The surface to be covered on this target combines a greasy patch with a ring of acid. L4, F43, C44 and L47 supply the nonpolar part, all on helices. Around them sit the target's acidic residues: E8, E39 and D46 on helices, E50 and D55 in the loop that follows. M1, A40 and G56 fill in the edges. The target is the hydrogenase maturation factor HypA from Actinomycetes, a protein that helps deliver nickel to hydrogenase enzymes.

Target sequence: MHELAIAESIVDAVCDKAVGRRVHRVTLRVGALTAVVPEAMRFCFDLAVEGTVADGAALEIVELPGAASCRSCGATVMLESPILLCSCGSADLAVTAGRELQIVSMEVG

The binder is a minibinder of 82 residues. Its second helix lies over the greasy patch, with R38, K41, I42, Y45 and R46 facing the target. V61, the loop residues P63, E64, R69 and R71, and strand residues M75 and L77 cover the rest.

Starting binder: QVARVLREVESRTRARATARREGGASRVTITIPAGASREEKIRTYRVVMSLLQADGFRVRVEPEDPSNRNRRRPMLLNLVVQ

The structures and the verdicts on binding below all come from structure prediction; nothing here has been measured. Each variant is compared with the current lead, the best design so far, which at first is the starting binder.

## Variant 1: position 64

E to P at position 64 in the binder: likely a better binder than the current lead. The mutation is carried forward. E64 sits in a loop, against the target's F43 and D46, and its negative charge lies close to the negative charge of D46. P64 keeps the contact with F43 and now touches R42 as well. A plausible reason for the gain is that the uncharged proline removes a repulsion between two acids while still offering a nonpolar surface to the phenylalanine.

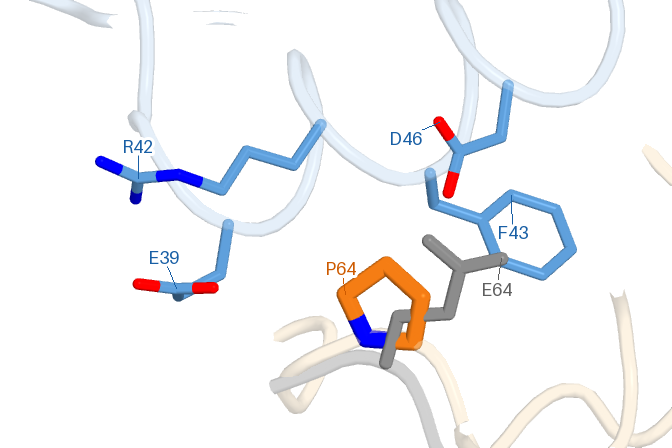
Close-up of E to P at position 64, with the old side chain in gray, the new one in orange, and the target's E39, R42, F43 and D46 in blue. Here and below, any dashes link polar atoms that lie close in one sampled model; the discussion ignores those that don't recur across predictions.

## Variant 2: position 63

With P to F at position 63, the binder likely ranks below the current lead, so P63 stays. This loop proline rests against the target's E39. The phenylalanine reaches further, touching E39, A40 and F43, yet contacts around it change. K41 no longer packs against E50, V61 loses A40, and P64 loses R42. In partial exchange, P66 meets D46 and R69 forms a salt bridge with E50. The likely lesson is that a bulky ring can add contacts of its own and still cost more by disturbing its neighbors.

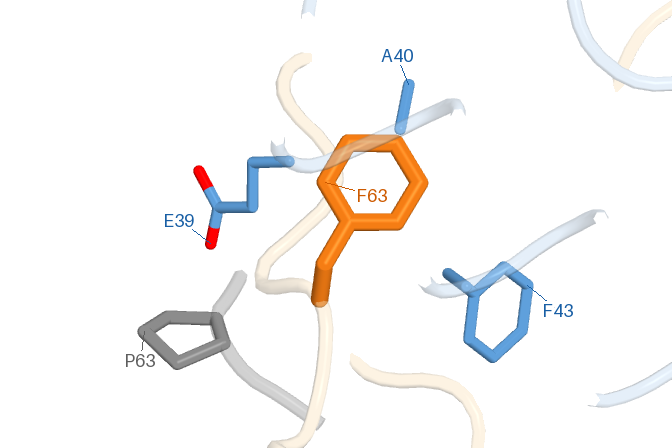
Close-up of P to F at position 63, with the old binder laid onto the new pose and the target's E39, A40 and F43 drawn.

## Variant 3: position 60

Here's the takeaway for R to Q at position 60: predicted binding holds steady. The mutation is not carried forward. R60 is on strand 3 and has no steady contact with the target, and neither does Q60. The change removes a positive charge, but at a place where the model shows no partner for it, which probably explains why so little happens.

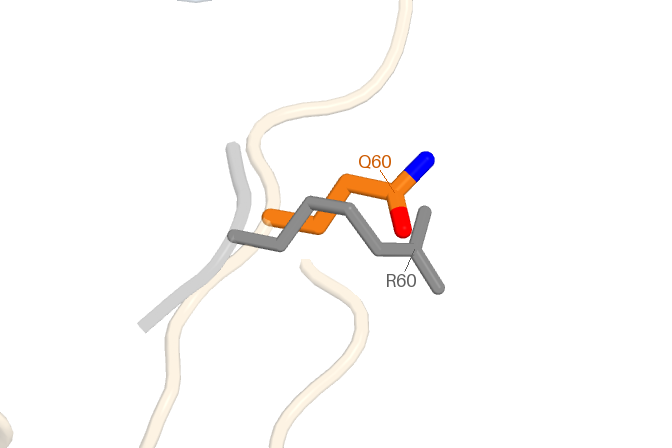
Close-up of R to Q at position 60, where no target residue is close enough to be drawn.

## Variant 4: position 46

Quick pass on R to G at position 46: it seems to hurt predicted binding, and R46 is kept. In the current lead, this helix 2 arginine lies against the target's M1 and L4 and forms a salt bridge, a pairing of opposite charges, with E8. Glycine has no side chain to do any of this, and only a faint contact with M1 remains. The loss of the charge pair and of the arginine's bulk is the natural inference.

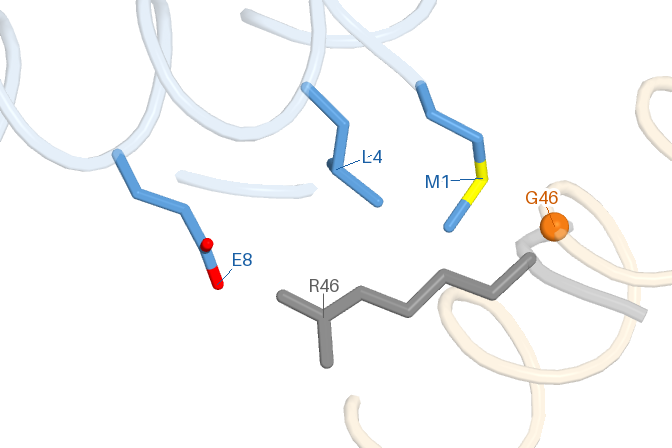
Close-up of R to G at position 46, with the target's M1, L4 and E8 drawn.

## Variant 5: position 41

In the K to R variant at position 41, the interaction with the target is predicted to be weakened, and by a large margin. The lead keeps its lysine. K41, on helix 2, packs against the target's L47 and E50 and pairs its positive charge with E50. R41 still reaches L47 and still has the salt bridge; what goes missing is the closer packing against E50. Arginine's larger head group may fit this spot less well, but the contacts alone do not account for so big a drop. Keeping the charge is evidently not enough here.

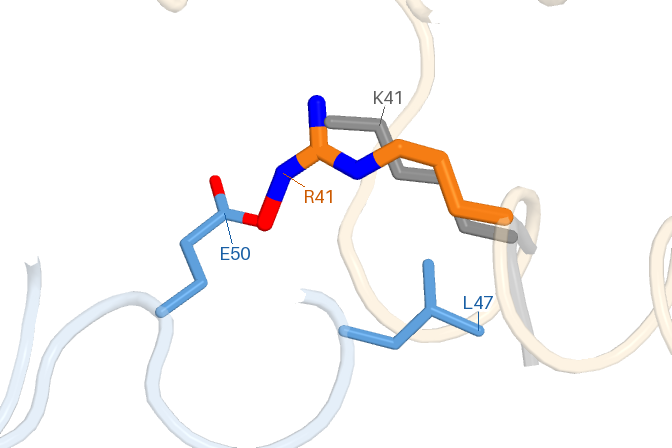
Close-up of K to R at position 41, with the target's L47 and E50 drawn.

## Variant 6: position 45

The Y to K variant at position 45 will, by prediction, lose much of its affinity for the target. Y45 therefore stays. This tyrosine sits in the middle of helix 2's contact face, its ring against the target's L4, F43 and C44. With lysine there, the model no longer settles on a trustworthy placement of the binder, so no new contacts can be read. The likely cause is chemical mismatch: a flexible, charged chain is a poor substitute for an aromatic ring on a greasy surface.

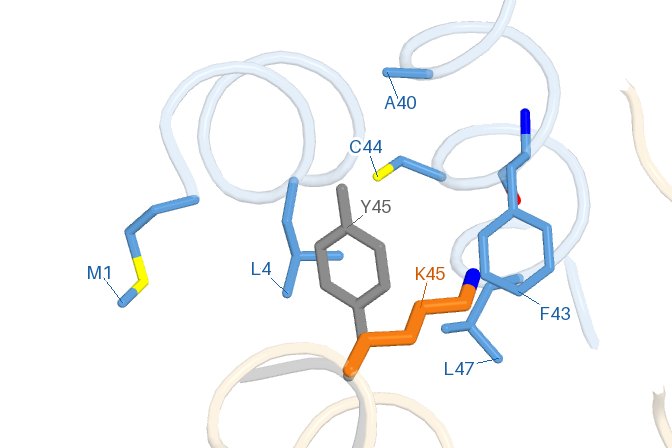
Close-up of Y to K at position 45, with the variant laid onto the earlier design's pose and the target's M1, L4, A40, F43, C44 and L47 drawn.

## Variant 7: positions 41, 46 and 63

K to I at position 41, R to K at position 46 and P to F at position 63, together in the binder: likely a far poorer binder than the current lead. None of the three is carried forward. In the lead, K41 pairs with the target's E50, R46 pairs with E8, and P63 rests on E39. The variant gives no reliable pose, so the replacements cannot be assigned contacts. Isoleucine does remove the charge facing E50, which may contribute. P to F at position 63 is already predicted to be harmful alone, but the shares of the other two mutations cannot be separated.

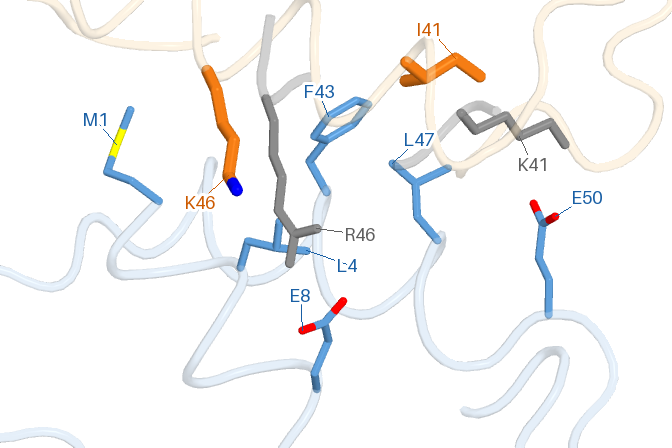
Close-up of K to I at position 41 and R to K at position 46, with the target's M1, L4, E8, F43, L47 and E50 drawn.

## Variant 8: position 38

With R to L at position 38, the binder likely ranks far below the current lead, and R38 remains. This arginine opens the contact face of helix 2. In the lead it touches the target's A48 and E50, and its side chain hydrogen-bonds to the backbone of A48. L38 touches L47 and E50 but has no such bond. Leucine can fill space, yet it cannot hydrogen-bond or offer a positive charge beside the acidic E50, and that is the probable reason for the loss.

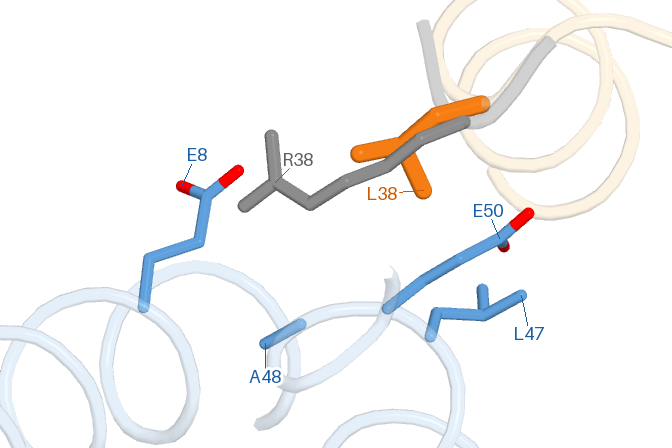
Close-up of R to L at position 38, with the target's E8, L47, A48 and E50 drawn.

## Variant 9: position 50

Here's the takeaway for S to Y at position 50: binding is predicted to hold steady. The serine is retained. S50 lies toward the end of helix 2, at the margin of the interface, in slight contact with the target's M1. Y50 has a much larger aromatic side chain, but its contact with M1 is just as slight. Size likely brings no benefit when it finds no additional surface to cover.

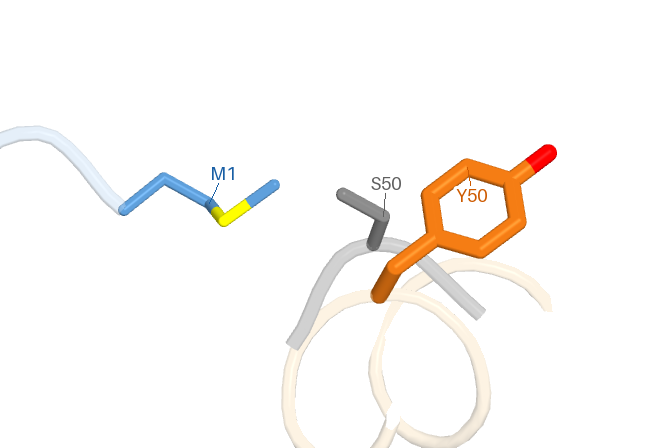
Close-up of S to Y at position 50, with the target's M1 drawn.

## Variant 10: positions 41, 42 and 45

Quick pass on K to R at position 41, I to K at position 42 and Y to R at position 45, made together: they seem to hurt predicted binding badly. All three are dropped. In the lead, K41 meets L47 and E50, I42 nestles against L4 and L47, and Y45 covers L4, F43 and C44. The variant yields no dependable pose. K to R at position 41 is predicted to be very damaging by itself, so the other two cannot be judged separately. Still, two new positive charges facing mostly nonpolar target residues are a reasonable suspect.

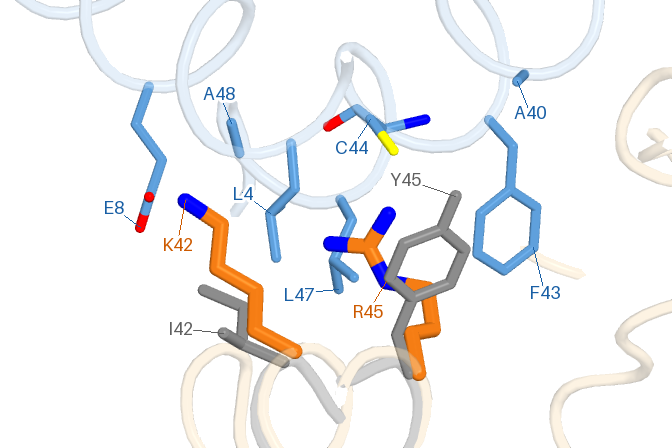
Close-up of Y to R at position 45 and I to K at position 42, with the variant laid onto the earlier design's pose and the target's L4, E8, A40, F43, C44, L47 and A48 drawn.

## Variant 11: position 42

In the I to T variant at position 42, the interaction with the target is predicted to be strengthened. T42 joins P64 in the current lead. The residue it replaces sits on helix 2 against the target's L4 and L47, and threonine touches the same two. The visible gains are elsewhere: R38 now hydrogen-bonds to the backbone of E50, and V61 reaches F43. Threonine is slightly smaller than isoleucine and more polar, and it may simply let its neighbors settle better. That is a tentative reading, since its own contacts are unchanged.

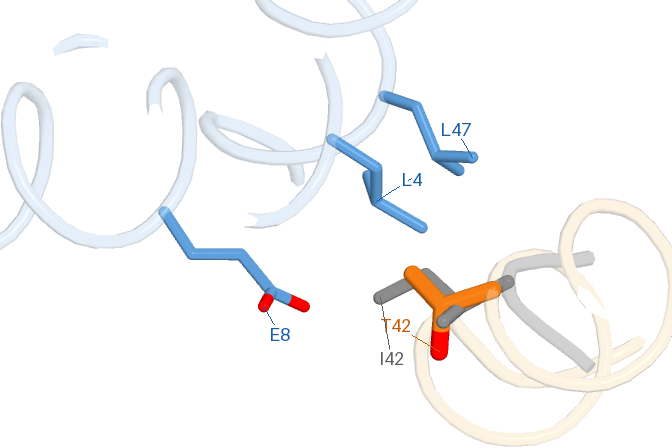
Close-up of I to T at position 42, with the target's L4, E8 and L47 drawn.

## Variant 12: positions 69, 71 and 77

The variant with R to E at position 69, R to S at position 71 and L to Y at position 77 will, by prediction, lose much of its affinity for the target. The lead stays unchanged. Before the mutations, R69 hydrogen-bonds to the backbone of G56, R71 touches E50 and pairs with D55, and L77 lies on F43. Afterward, E69 and S71 have no steady target contact, Y77 still meets F43, and P64 loses R42. Taking two positive charges away from an acidic stretch, and putting a negative one in place of the first, is the likeliest problem, though the three mutations are not tested apart.

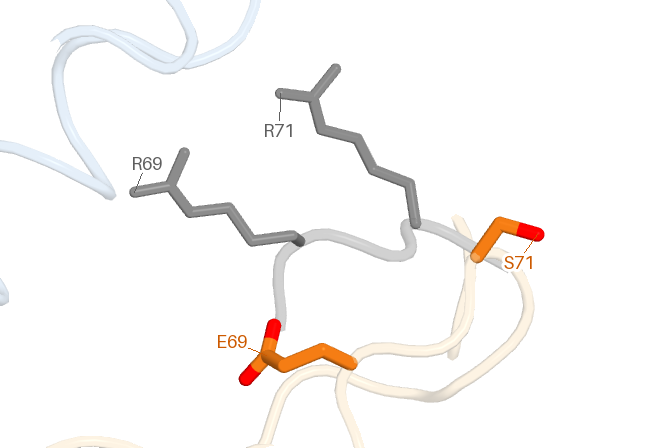
Close-up of R to S at position 71 and R to E at position 69, with the old binder laid onto the new pose and no target residue close enough to be drawn.

## Variant 13: positions 5, 24 and 35

V to A at position 5, G to E at position 24 and G to S at position 35, together in the binder: likely a better binder than the current lead. All three are carried forward. Position 5 is on helix 1, and the other two are in loops. None has a steady contact with the target, before or after. The change appears at R71, which gains a salt bridge with D46 and a hydrogen bond to that residue's backbone. How such distant mutations would bring this about is not visible in the contacts, nor is it clear which of them matters.

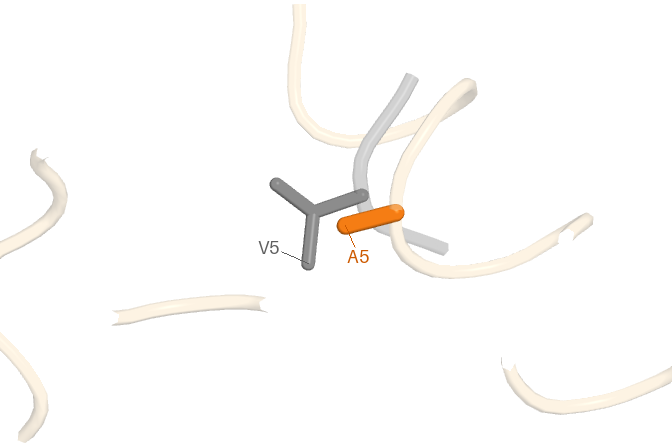
Close-up of V to A at position 5, where no target residue is close enough to be drawn.

## Variant 14: position 61

With V to I at position 61, the binder likely ranks below the current lead, which keeps its valine. V61 is on strand 3, touching the target's A40 and F43. I61 holds on to A40 but loses F43. Nearby, P64 loses its contact with D46, and R71 loses its salt bridge with the same residue. Isoleucine is only slightly larger than valine, but that extra bulk may be enough to unsettle a close fit.

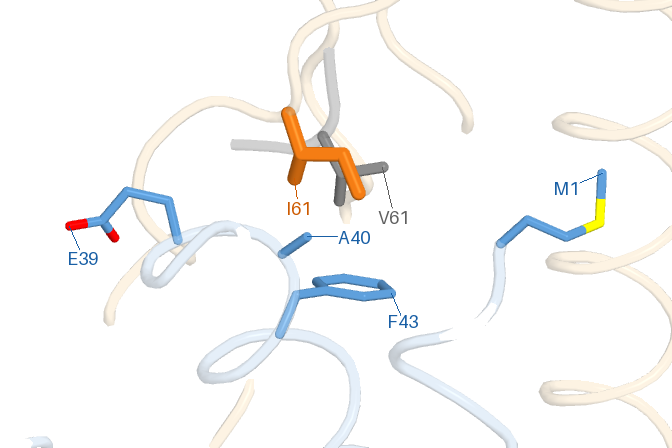
Close-up of V to I at position 61, with the target's M1, E39, A40 and F43 drawn.

## Variant 15: position 41

Here's the takeaway for K to Q at position 41: predicted binding deteriorates sharply. K41 stays in place. The lysine pairs with the target's E50 and packs against L47. Glutamine is polar but uncharged, so it cannot form that salt bridge, and the model finds no reliable pose. Set beside the arginine variant at this position, the result suggests that positive charge matters here but does not suffice without lysine's particular shape.

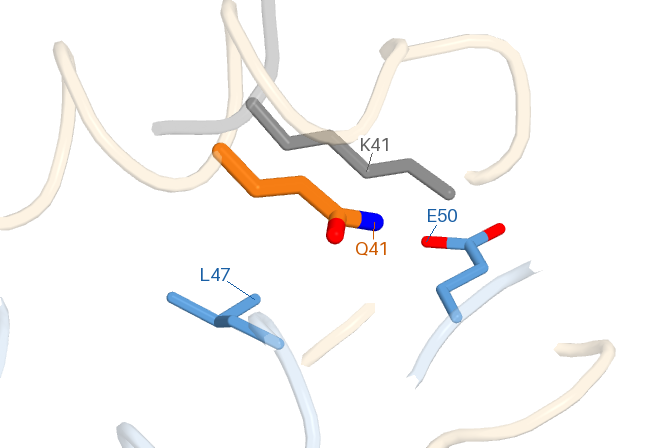
Close-up of K to Q at position 41, with the target's L47 and E50 drawn.

## Variant 16: position 77

Quick pass on L to F at position 77: it seems neutral for predicted binding, and the lead keeps L77. This strand 4 residue rests on the target's F43, and F77 does the same. Both side chains are nonpolar and sizable, so either one probably satisfies an aromatic partner.

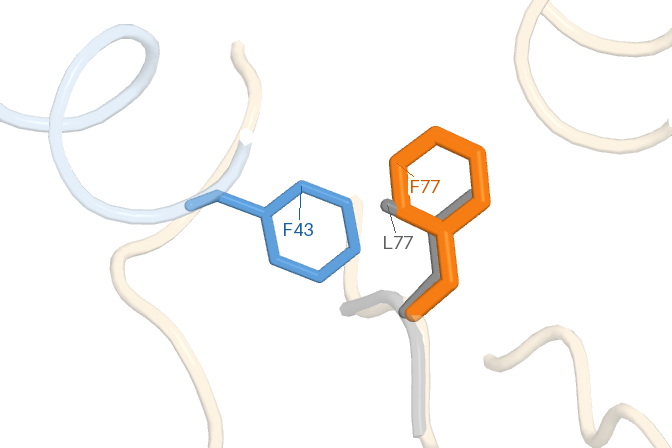
Close-up of L to F at position 77, with the target's F43 drawn.

## Variant 17: position 71

In the R to K variant at position 71, the interaction with the target is predicted to be weakened. The arginine is kept. R71 pairs with both D46 and D55, hydrogen-bonds to the backbone of D46, and packs against E50. K71 has only faint contact with E50 and D55. The neighbors suffer too: P64 loses D46, while R69 loses its salt bridge with D46 and its hydrogen bond to the backbone of G56. Lysine carries the same charge, but its smaller head group probably cannot serve so many partners at once.

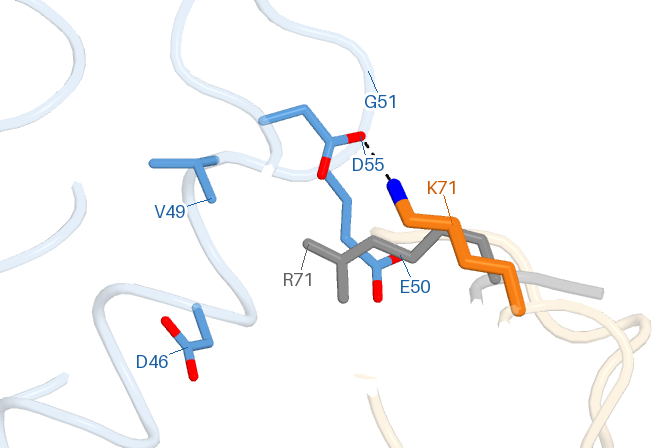
Close-up of R to K at position 71, with the target's D46, V49, E50, G51 and D55 drawn.

## The final design

The best design overall is the lead that emerged from variant 13. It differs from the starting binder by E to P at position 64, I to T at position 42, V to A at position 5, G to E at position 24 and G to S at position 35. It is predicted to bind far better than the start, through an interface modelled with confidence.

Final binder: QVARALREVESRTRARATARREGEASRVTITIPASASREEKTRTYRVVMSLLQADGFRVRVEPPDPSNRNRRRPMLLNLVVQ

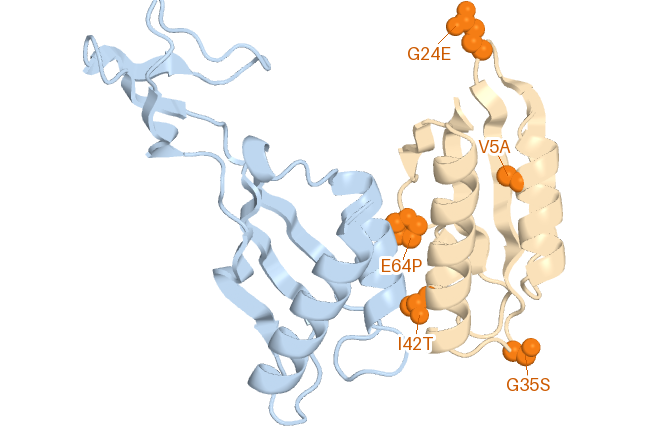
The whole final complex, with the target in pale blue, the binder in pale orange, and the side chains that differ from the start as orange spheres.

## What this target wants from a binder

The predictions favor a helix that sets an aromatic residue on the greasy patch and positive charges around it. Y45 fills the central role against L4, F43 and C44, and lysine there is predicted to fail. K41 faces E50 and L47, where neither arginine nor glutamine replaces it. R38 and R46 serve the backbone near E50 and the acid E8; leucine at 38 and glycine at 46 are both predicted to cost binding. Between them, position 42 favors threonine over isoleucine, so touching L4 and L47 does not demand a purely greasy side chain.

Beyond the helix, the predictions favor compact, uncharged residues near F43: valine at 61, and proline at 63 and 64. Extra bulk at 61 or 63 is disfavored, as is an acid at 64, close to D46. At 77, leucine and phenylalanine look interchangeable. R71 is favored over lysine for its reach to D46 and D55. R69 appears useful beside it, but its replacement was tried only along with others.

What to avoid, then, is negative charge facing the target's acids, lysine in place of the central tyrosine, and the assumption that two residues of like charge are equivalent. Positions 50 and 60 seem to matter little. The joint gain from positions 5, 24 and 35 is a reminder that residues away from the interface can count, even when the contacts do not show how.